# Reading a nanobody interface on filamentous hemagglutinin

The target was filamentous hemagglutinin from Actinomycetes, possibly a single domain of it. Its binding site combined helices, strands and loops, and was rich in lysine and arginine.

Target sequence: MPKTKKPKPSPAGTVNASAGIFTPVVQKLRTGKRPAGGSSNNPVQALDVGSYESLKKREKVGDNLEHDHIPSSAALKKAEEKRLGRKLTPQEARDLHQRGSAIEVPKDVHAKSDTYRGRNTPTQIGSDAADLSAAAKRDYATTRANLLAKGYSAKDVDAALDALKAENRKKGIL

Starting nanobody: EVQLVESGGGLVQAGGSLRLSCVASGIPIGDNNLAWYRQPPGNERDWVATINRDDPVEADSVKGRFTVSRDNAKNTLYLQMNSLEPEDTATYYCWDNEYSIWGQGTLVTVSS

Computed backbone of the complex, before any changes:
């Protein structure tokens, strides 16, 4: 992830026009309202959907799974910087990272995403930030293809992607 | 103030080794997604290695030669670089993906 400027301390901003939209979604995910997550005996599983933070709290070392932001955390942060007209503070950046929508996928599926590490160039981050909905749609398609190639059923993959789309719609990402 | 500070760079002959350190202050590194990048002279930053919790991943170009690790007690990320080649010459940067912060960089020069 490239860095262009040192952040300045500033009052907290939001990813979209309403911070309340993020807060209620994150709280619902953390209370375990989803059938696949939210009890002490339910470690994270492939195709689980929620905030990055909610998936990370359930992660298990060695399970060969990763939490994949869709759209990417870098795009979310850049979009908010453009909206605010300033750099995010480190805490604002972390808050967006933690609350961003994510899907749990095998490491090799994550490694094939269009936004994985070096493929998420500064140019792509900038264009993704300008149209988060287009970025998400690209990422849904790539993730779907890679999960199907890994052997997941279309039914399960589409159910997970529908949940991810619903999470993003609450944030104004159609 | 939140900072990442790299150290351990320098001039080394081909085939040599260096260990880079990245000390964080103002934030805990915890089990954050942490990475090393490098910027060769006149080029863009390239990803080198990432550690997510306990799972290190290194770029193909450094696989088997470089190892990323961390010590949470010292709030420090490490990059052990062995069998260095002149093409490894670059400024090496530490990155915390969750807080979106870079270090200032440490220069590694590998001479033949």
């Amino acid at each position: 992830m490239p860095k262009t400027k040192k952040p300045k301390p500033s009052p907290a901003g939001t990813v979209n026009a309403s911070a309340g939209i993020f807060t209620p979604v994150v709280q619902k995910l953390r209370t375990g309202k989803r059938p696949a997550g939210g009890s002490s005996n339910n470690p994270v599983q492939a195709l689980d959907v929620g905030s990055y933070e909610s998936l990370k709290k359930r992660e298990k070392v060695g399970d060969n799974l990763e939490h994949d932001h869709i759209p990417s955390s870098a795009a979310l942060k850049k979009a908010e910087e453009k909206r605010l007209g300033r750099k995010l503070t480190p805490q604002e950046a972390r808050d967006l990272h933690q609350r961003g929508s994510a899907i749990e996928v095998p490491k090799d599926v994550h490694a094939k995403s269009d936004t994985y590490r070096g493929r998420n160039t500064p140019t792509q981050i900038g264009s993704d930030a300008a149209d988060l909905s287009a970025a998400a749609k690209r990422d849904y398609a790539t993730t779907r293809a890679n999960l199907l190639a890994k052997g997941y059923s279309a039914k399960d993959v589409d159910a997970a992607l529908d949940a991810l789309k619903a999470e993003n719609r609450k944030k104004g990402i159609l | 103030e939140v900072q990442l500070v790299e150290s351990g760079g320098g001039l080394v002959q081909a085939g040599g080794s260096l260990r880079l350190s990245c000390v964080a202050s103002g934030i805990p590194i915890g089990d954050n997604n942490l990475a090393w990048y490098r910027q060769p002279p006149g080029n863009e930053r390239d990803w080198v290695a990432t550690i997510n919790r306990d799972d290190p991943v290194e770029a193909d170009s450094v696989k088997g030669r470089f190892t990323v690790s961390r010590d949470n007690a010292k709030n420090t990320l490490y990059l052990q670089m062995n069998s260095l080649e002149p093409e490894d010459t670059a400024t090496y940067y530490c990155w915390d993906n969750e807080y979106s912060i870079w270090g200032q960089g440490t220069l590694v020069t590998v001479s033949s």

Residues are numbered sequentially along each chain, without an antibody scheme. All structures and binding effects were computed, not measured.

Initially, the nanobody's CDR3 lay against target Lys77, Pro90 and Arg94, CDR1 met target Lys56, and CDR2 reached target Glu59, Lys107 and Arg117. Each round edited the best design so far, called the template. Below, residues belong to the binder unless labelled as the target's.

## 1. N97Q+E98M

In CDR3, Asn97 had a backbone hydrogen bond to target Lys77. Glu98 salt-bridged target Lys56 and Arg94 and hydrogen-bonded to target Tyr52 and Gln98. The edits were predicted to be tolerated, without improving the template. Gln97 kept the backbone bond, while Met98 packed against target Arg94, His97 and Gln98. Packing may have offset the lost polar bonds.

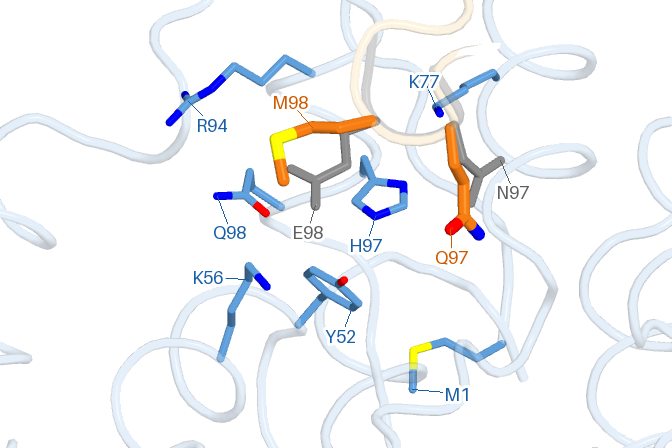
N97Q+E98M near target Lys77, Arg94 and His97, with old side chains gray, new ones orange and target residues blue. Each close-up shows one of several predicted models, with close polar atoms joined by dashes; the text goes by what most predictions agree on, which may be fewer bonds.

## 2. Y99F+S100L

Tyr99 rested on target Pro90 and Arg94, and Ser100 hydrogen-bonded to target Lys77. This variant was expected to be a much weaker binder and had no reliable placement. Both edits removed a hydroxyl, but their effects could not be separated.

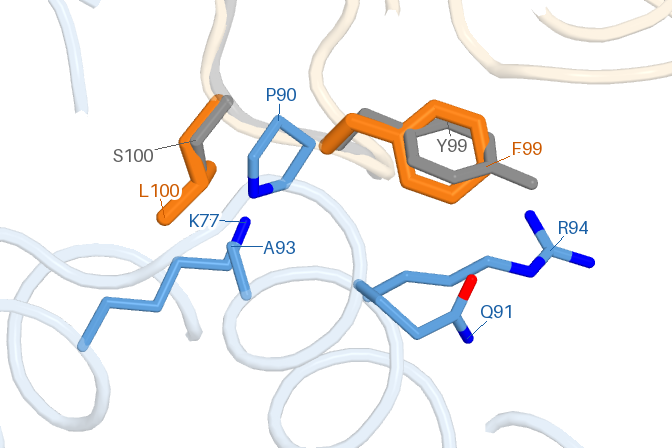
Y99F+S100L laid onto the template's pose, near target Lys77, Pro90 and Arg94.

## 3. R53K+V57D

In CDR2, Arg53 salt-bridged target Glu59, while Val57 grazed target Tyr116 and Arg117. The pair was predicted to be advantageous and entered the template. Lys53 reached target Asp63 and the backbone of target Leu65, and Asp57 formed a salt bridge with target Arg117. Charge complementarity at either position may have helped.

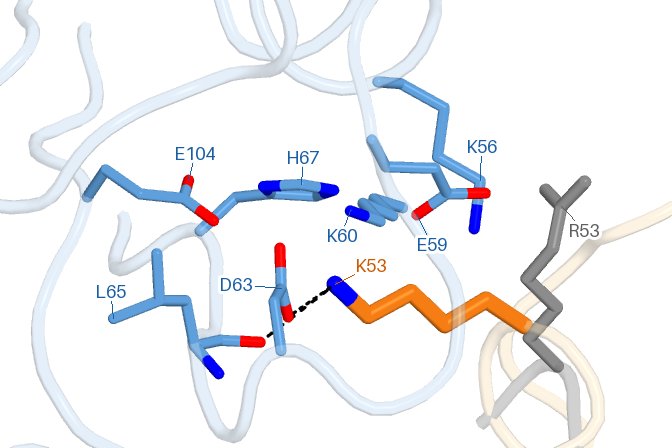
R53K near target Glu59, Asp63 and Leu65.

## 4. D31F+Y99F

Asp31 in CDR1 made a backbone hydrogen bond to target Lys56 but sat near the like-charged target Glu59. Tyr99 lay on target Pro90 and Arg94. Predicted binding hardly changed, so the template stayed. In a shifted pose, Phe31 kept the backbone bond and touched target Val61, and Phe99 preserved the ring's packing. This made S100L the likelier problem in round 2.

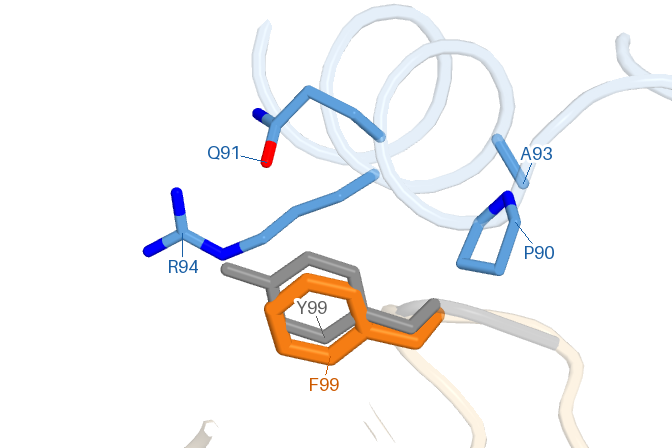
Y99F beside target Pro90 and Arg94.

## 5. D31E+D57Y

Asp31 packed against target Lys56, and Asp57 paired with target Arg117. A weaker binder was expected. Glu31 retained only the backbone bond, while Tyr57 contacted target Glu66 and Lys107. Those new contacts probably did not repay the lost salt bridge.

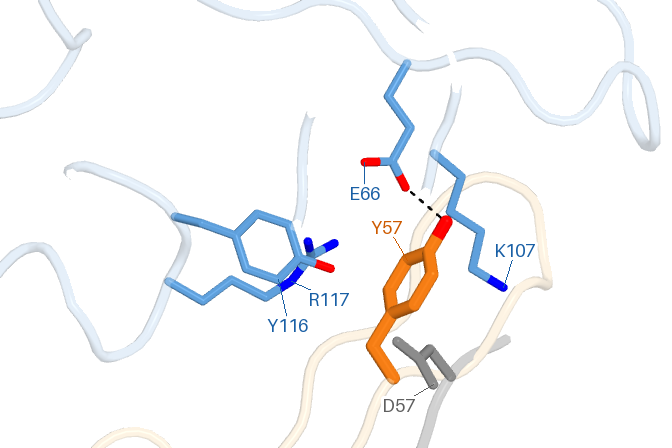
D57Y among target Glu66, Lys107 and Arg117.

## 6. N52Y+K53R

Asn52 hydrogen-bonded to target Lys56, and Lys53 engaged target Glu59, Asp63 and Leu65. The combination was predicted to be severely damaging. As the pose moved, binder Tyr52 bonded to target Tyr52 and Lys56, and Arg53 kept only target Glu59. Glu98 lost its bond to target Tyr52, but the contacts did not clearly explain so large a drop.

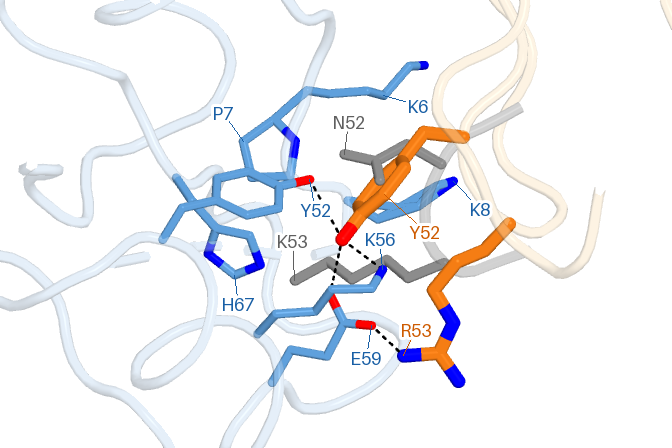
N52Y+K53R near target Tyr52, Lys56 and Glu59.

## 7. E98Y+Y99D

Glu98 held target Arg94 through both backbone and side chain, while Tyr99 covered target Pro90. The result was expected to bind far more weakly, and its position was uncertain. Exchanging acid and ring plausibly mismatched both with their neighbours.

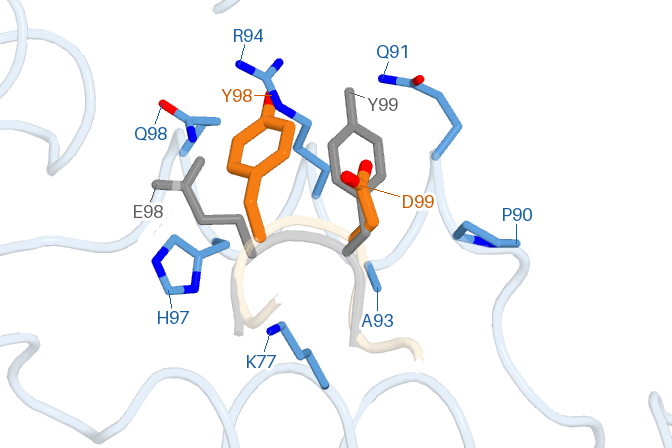
E98Y+Y99D laid onto the template's pose, near target Pro90, Arg94 and His97.

## 8. D57L+Y99L

Asp57 was paired with target Arg117, and Tyr99 lay against target Pro90 and Arg94. Heavy damage to binding was predicted, with no dependable pose. Leucine offers neither a charge nor a flat aromatic face, and either loss could have mattered.

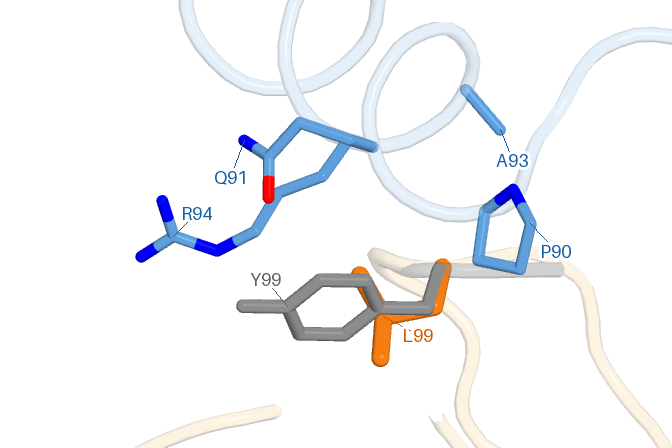
Y99L laid onto the template's pose, beside target Pro90 and Arg94.

## 9. D31E+E98Q

Asp31 touched target Lys56, and Glu98 salt-bridged target Arg94. The variant was expected to be a far weaker binder and could not be placed with confidence. Losing the charge at 98 seemed an incomplete explanation, since neutral methionine had been tolerated alongside Gln97.

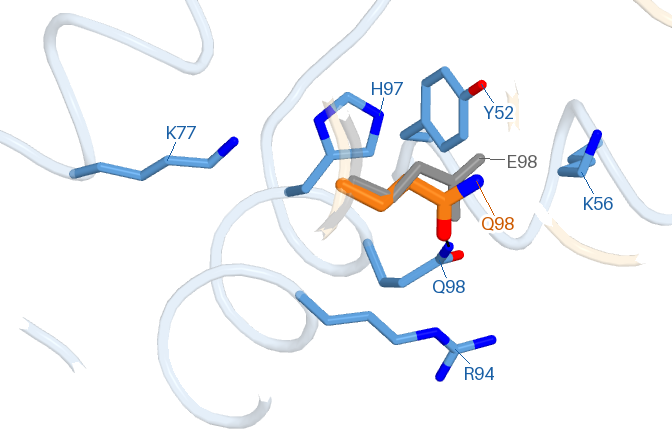
E98Q near target Arg94, His97 and Gln98.

## 10. N97D+S100D

Asn97, through its backbone, and Ser100 both hydrogen-bonded to target Lys77. This design was expected to be a stronger binder and became the template. Asp97 kept the backbone bond, and Asp100 packed against target Lys77, though close to target Glu81. A shift in pose paired Asp31 with target Lys56 and Lys53 with target Glu59. Those salt bridges, or the added negative charge on a basic surface, may explain the gain.

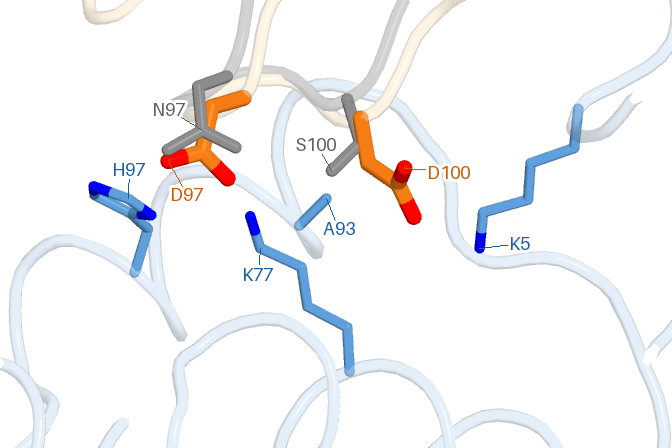
N97D+S100D near target Lys77 and His97.

## 11. D54Y+E98D

Asp54 in CDR2 had no lasting contact, whereas Glu98 touched target Lys77, Arg94, His97 and Gln98. The edits were predicted to be damaging. Tyr54 only brushed target Glu59. Asp98 held target Arg94 and His97 but lost the other partners, suggesting that the shorter side chain fitted less well.

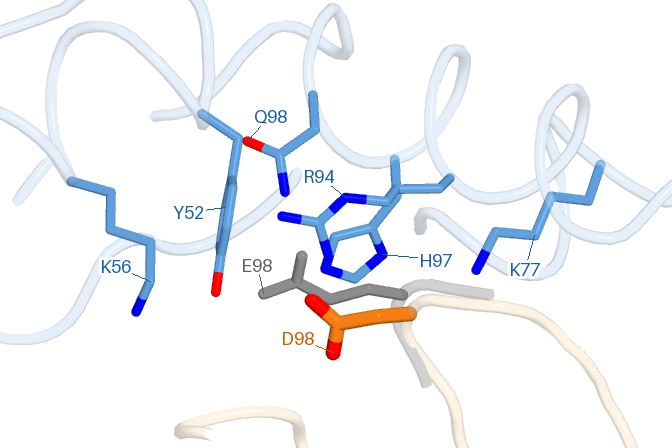
E98D near target Lys77, Arg94 and Gln98.

## 12. D54F+Y99H

Asp54 lacked a steady partner, while Tyr99 packed on target Pro90 and Arg94 and now also hydrogen-bonded to the latter. A much weaker binder was expected. The pose shifted, Phe54 found no partner, and His99 kept only its packing on target Arg94. The smaller, more polar ring probably suited the proline surface poorly.

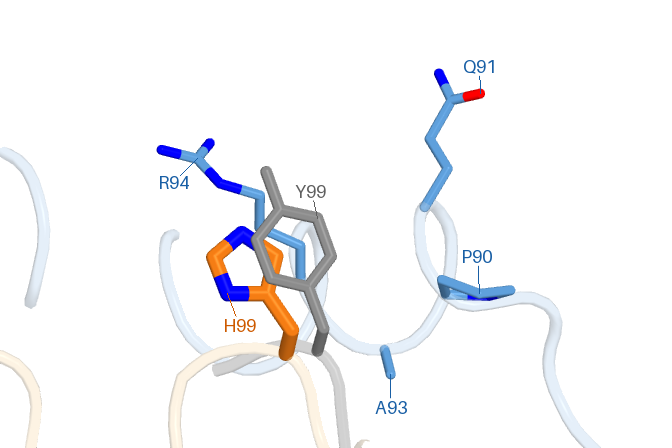
Y99H beside target Pro90 and Arg94.

## 13. K53V+D97H

Lys53 bridged target Glu59 and Asp63, and Asp97 had a backbone bond to target Lys77. These edits were predicted to be highly damaging and left the pose unresolved. Valine cannot form salt bridges, and histidine removed an acid beside a lysine, so either could have contributed.

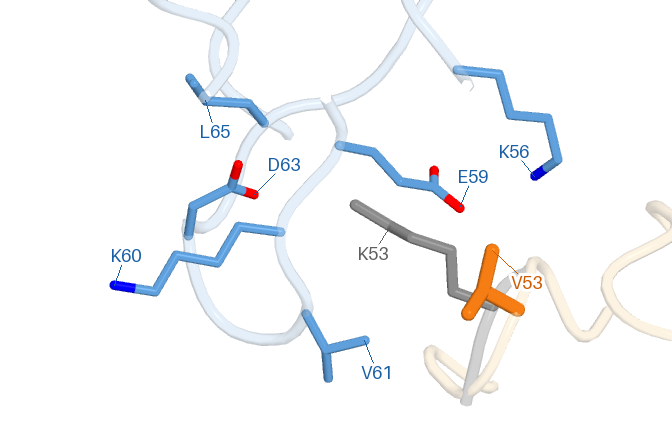
K53V laid onto the template's pose, near target Glu59 and Asp63.

## 14. D97P+E98P

Asp97 and Glu98 made backbone hydrogen bonds to target Lys77, and Glu98 also to target Arg94. Binding was expected to weaken sharply, and no trustworthy pose emerged. Proline lacks an amide hydrogen and restricts the backbone, so the pair likely disrupted this bonding.

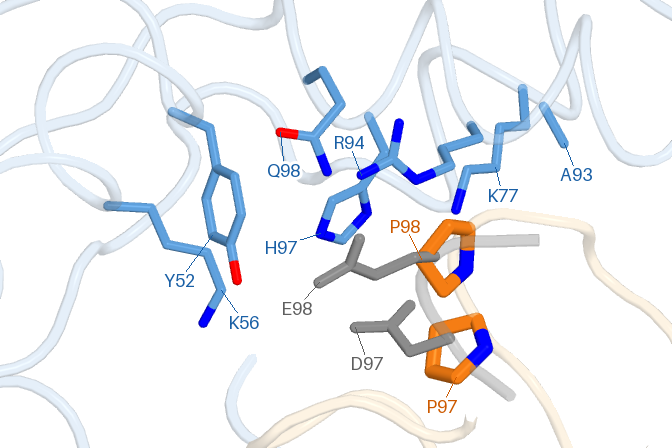
D97P+E98P laid onto the template's pose, near target Lys77 and Arg94.

## 15. G30S+K53R

Gly30 in CDR1 had no steady contact, while Lys53 engaged target Glu59, Asp63 and Leu65. The pair was predicted to be tolerated but was not carried forward. Ser30 found no partner, and Arg53 kept only the salt bridge to target Glu59. Either basic residue apparently served here.

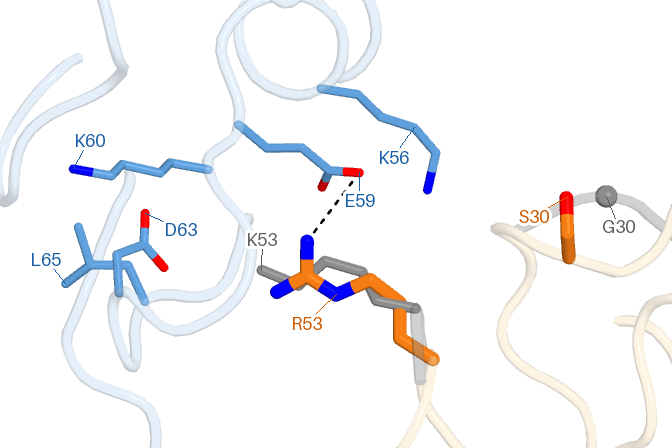
G30S+K53R near target Glu59 and Asp63.

## 16. N52Y+D57E

Asn52 by now only skimmed target Glu66 and Arg117, and Asp57 salt-bridged target Arg117. The variant, expected to be a stronger binder, replaced the template. Binder Tyr52 hydrogen-bonded to target Tyr52, and Glu57 kept the salt bridge. In the adjusted pose, Asp55 also engaged target Arg117, a plausible source of the gain. Compared with round 6, this suggested that the effect of N52Y depended on its surroundings.

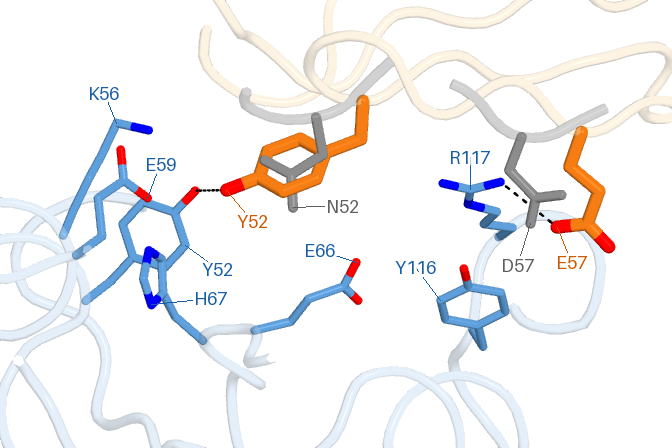
N52Y+D57E near target Tyr52, Glu66 and Arg117.

## 17. K53D+E57I

Lys53 paired with target Glu59 but lay near target Lys56, and Glu57 paired with target Arg117. The edits were predicted to be very damaging. In a shifted pose, Asp53 bridged target Lys56 but faced the like charge of target Glu59. Ile57 made only glancing contact, and Asp55 also released target Arg117. Stripping that arginine of its acidic partners was probably costly.

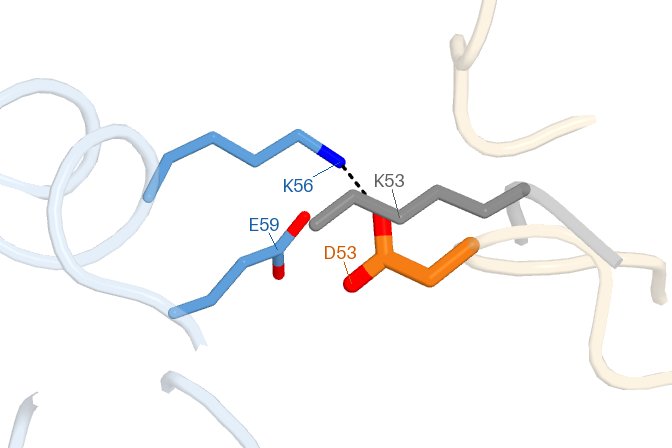
K53D near target Lys56 and Glu59, with the template laid onto the new pose.

## 18. D55G+E57S

Asp55 salt-bridged target Lys107 and Arg117, and Glu57 shared the arginine. A far weaker binder was expected, with no convincing placement. Removing both acids likely left this basic patch without an anchor.

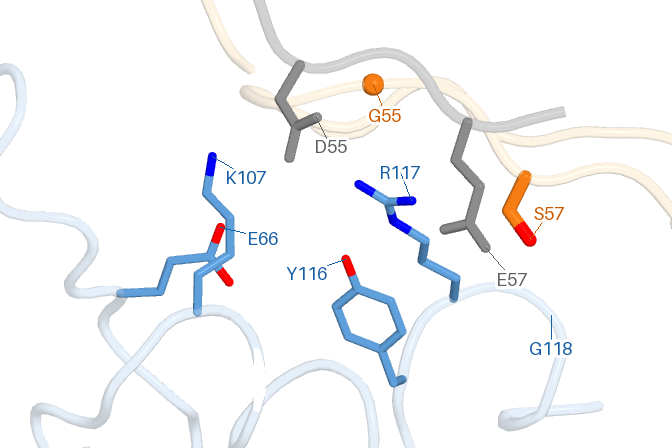
D55G+E57S near target Lys107 and Arg117.

## What the target wants

The best design came from round 16 and carried N52Y+R53K+V57E+N97D+S100D. It had a confidently modelled interface and was expected to bind far more strongly than the starting nanobody.

Final nanobody: EVQLVESGGGLVQAGGSLRLSCVASGIPIGDNNLAWYRQPPGNERDWVATIYKDDPEEADSVKGRFTVSRDNAKNTLYLQMNSLEPEDTATYYCWDDEYDIWGQGTLVTVSS

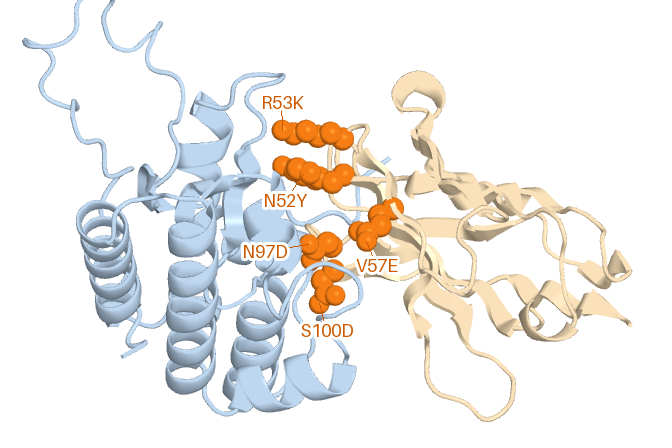
The final complex, with the target pale blue, the binder pale orange and side chains that differ from the start as orange spheres.

Because edits came in pairs, each residue's role remains an inference. In CDR2, the predictions favored acids at 55 and 57 facing target Arg117, and lysine or arginine at 53 facing target Glu59. Tyrosine at 52 suited only some contexts.

In CDR3, they favored aspartates at 97 and 100 beside target Lys77, and a long side chain at 98 against target Arg94 and His97: glutamate, or possibly methionine. Position 99 preferred tyrosine or phenylalanine on target Pro90.

The predictions argued against removing the acids around target Arg117, losing the positive charge at 53, placing prolines at 97 and 98, or giving up the six-membered aromatic ring at 99.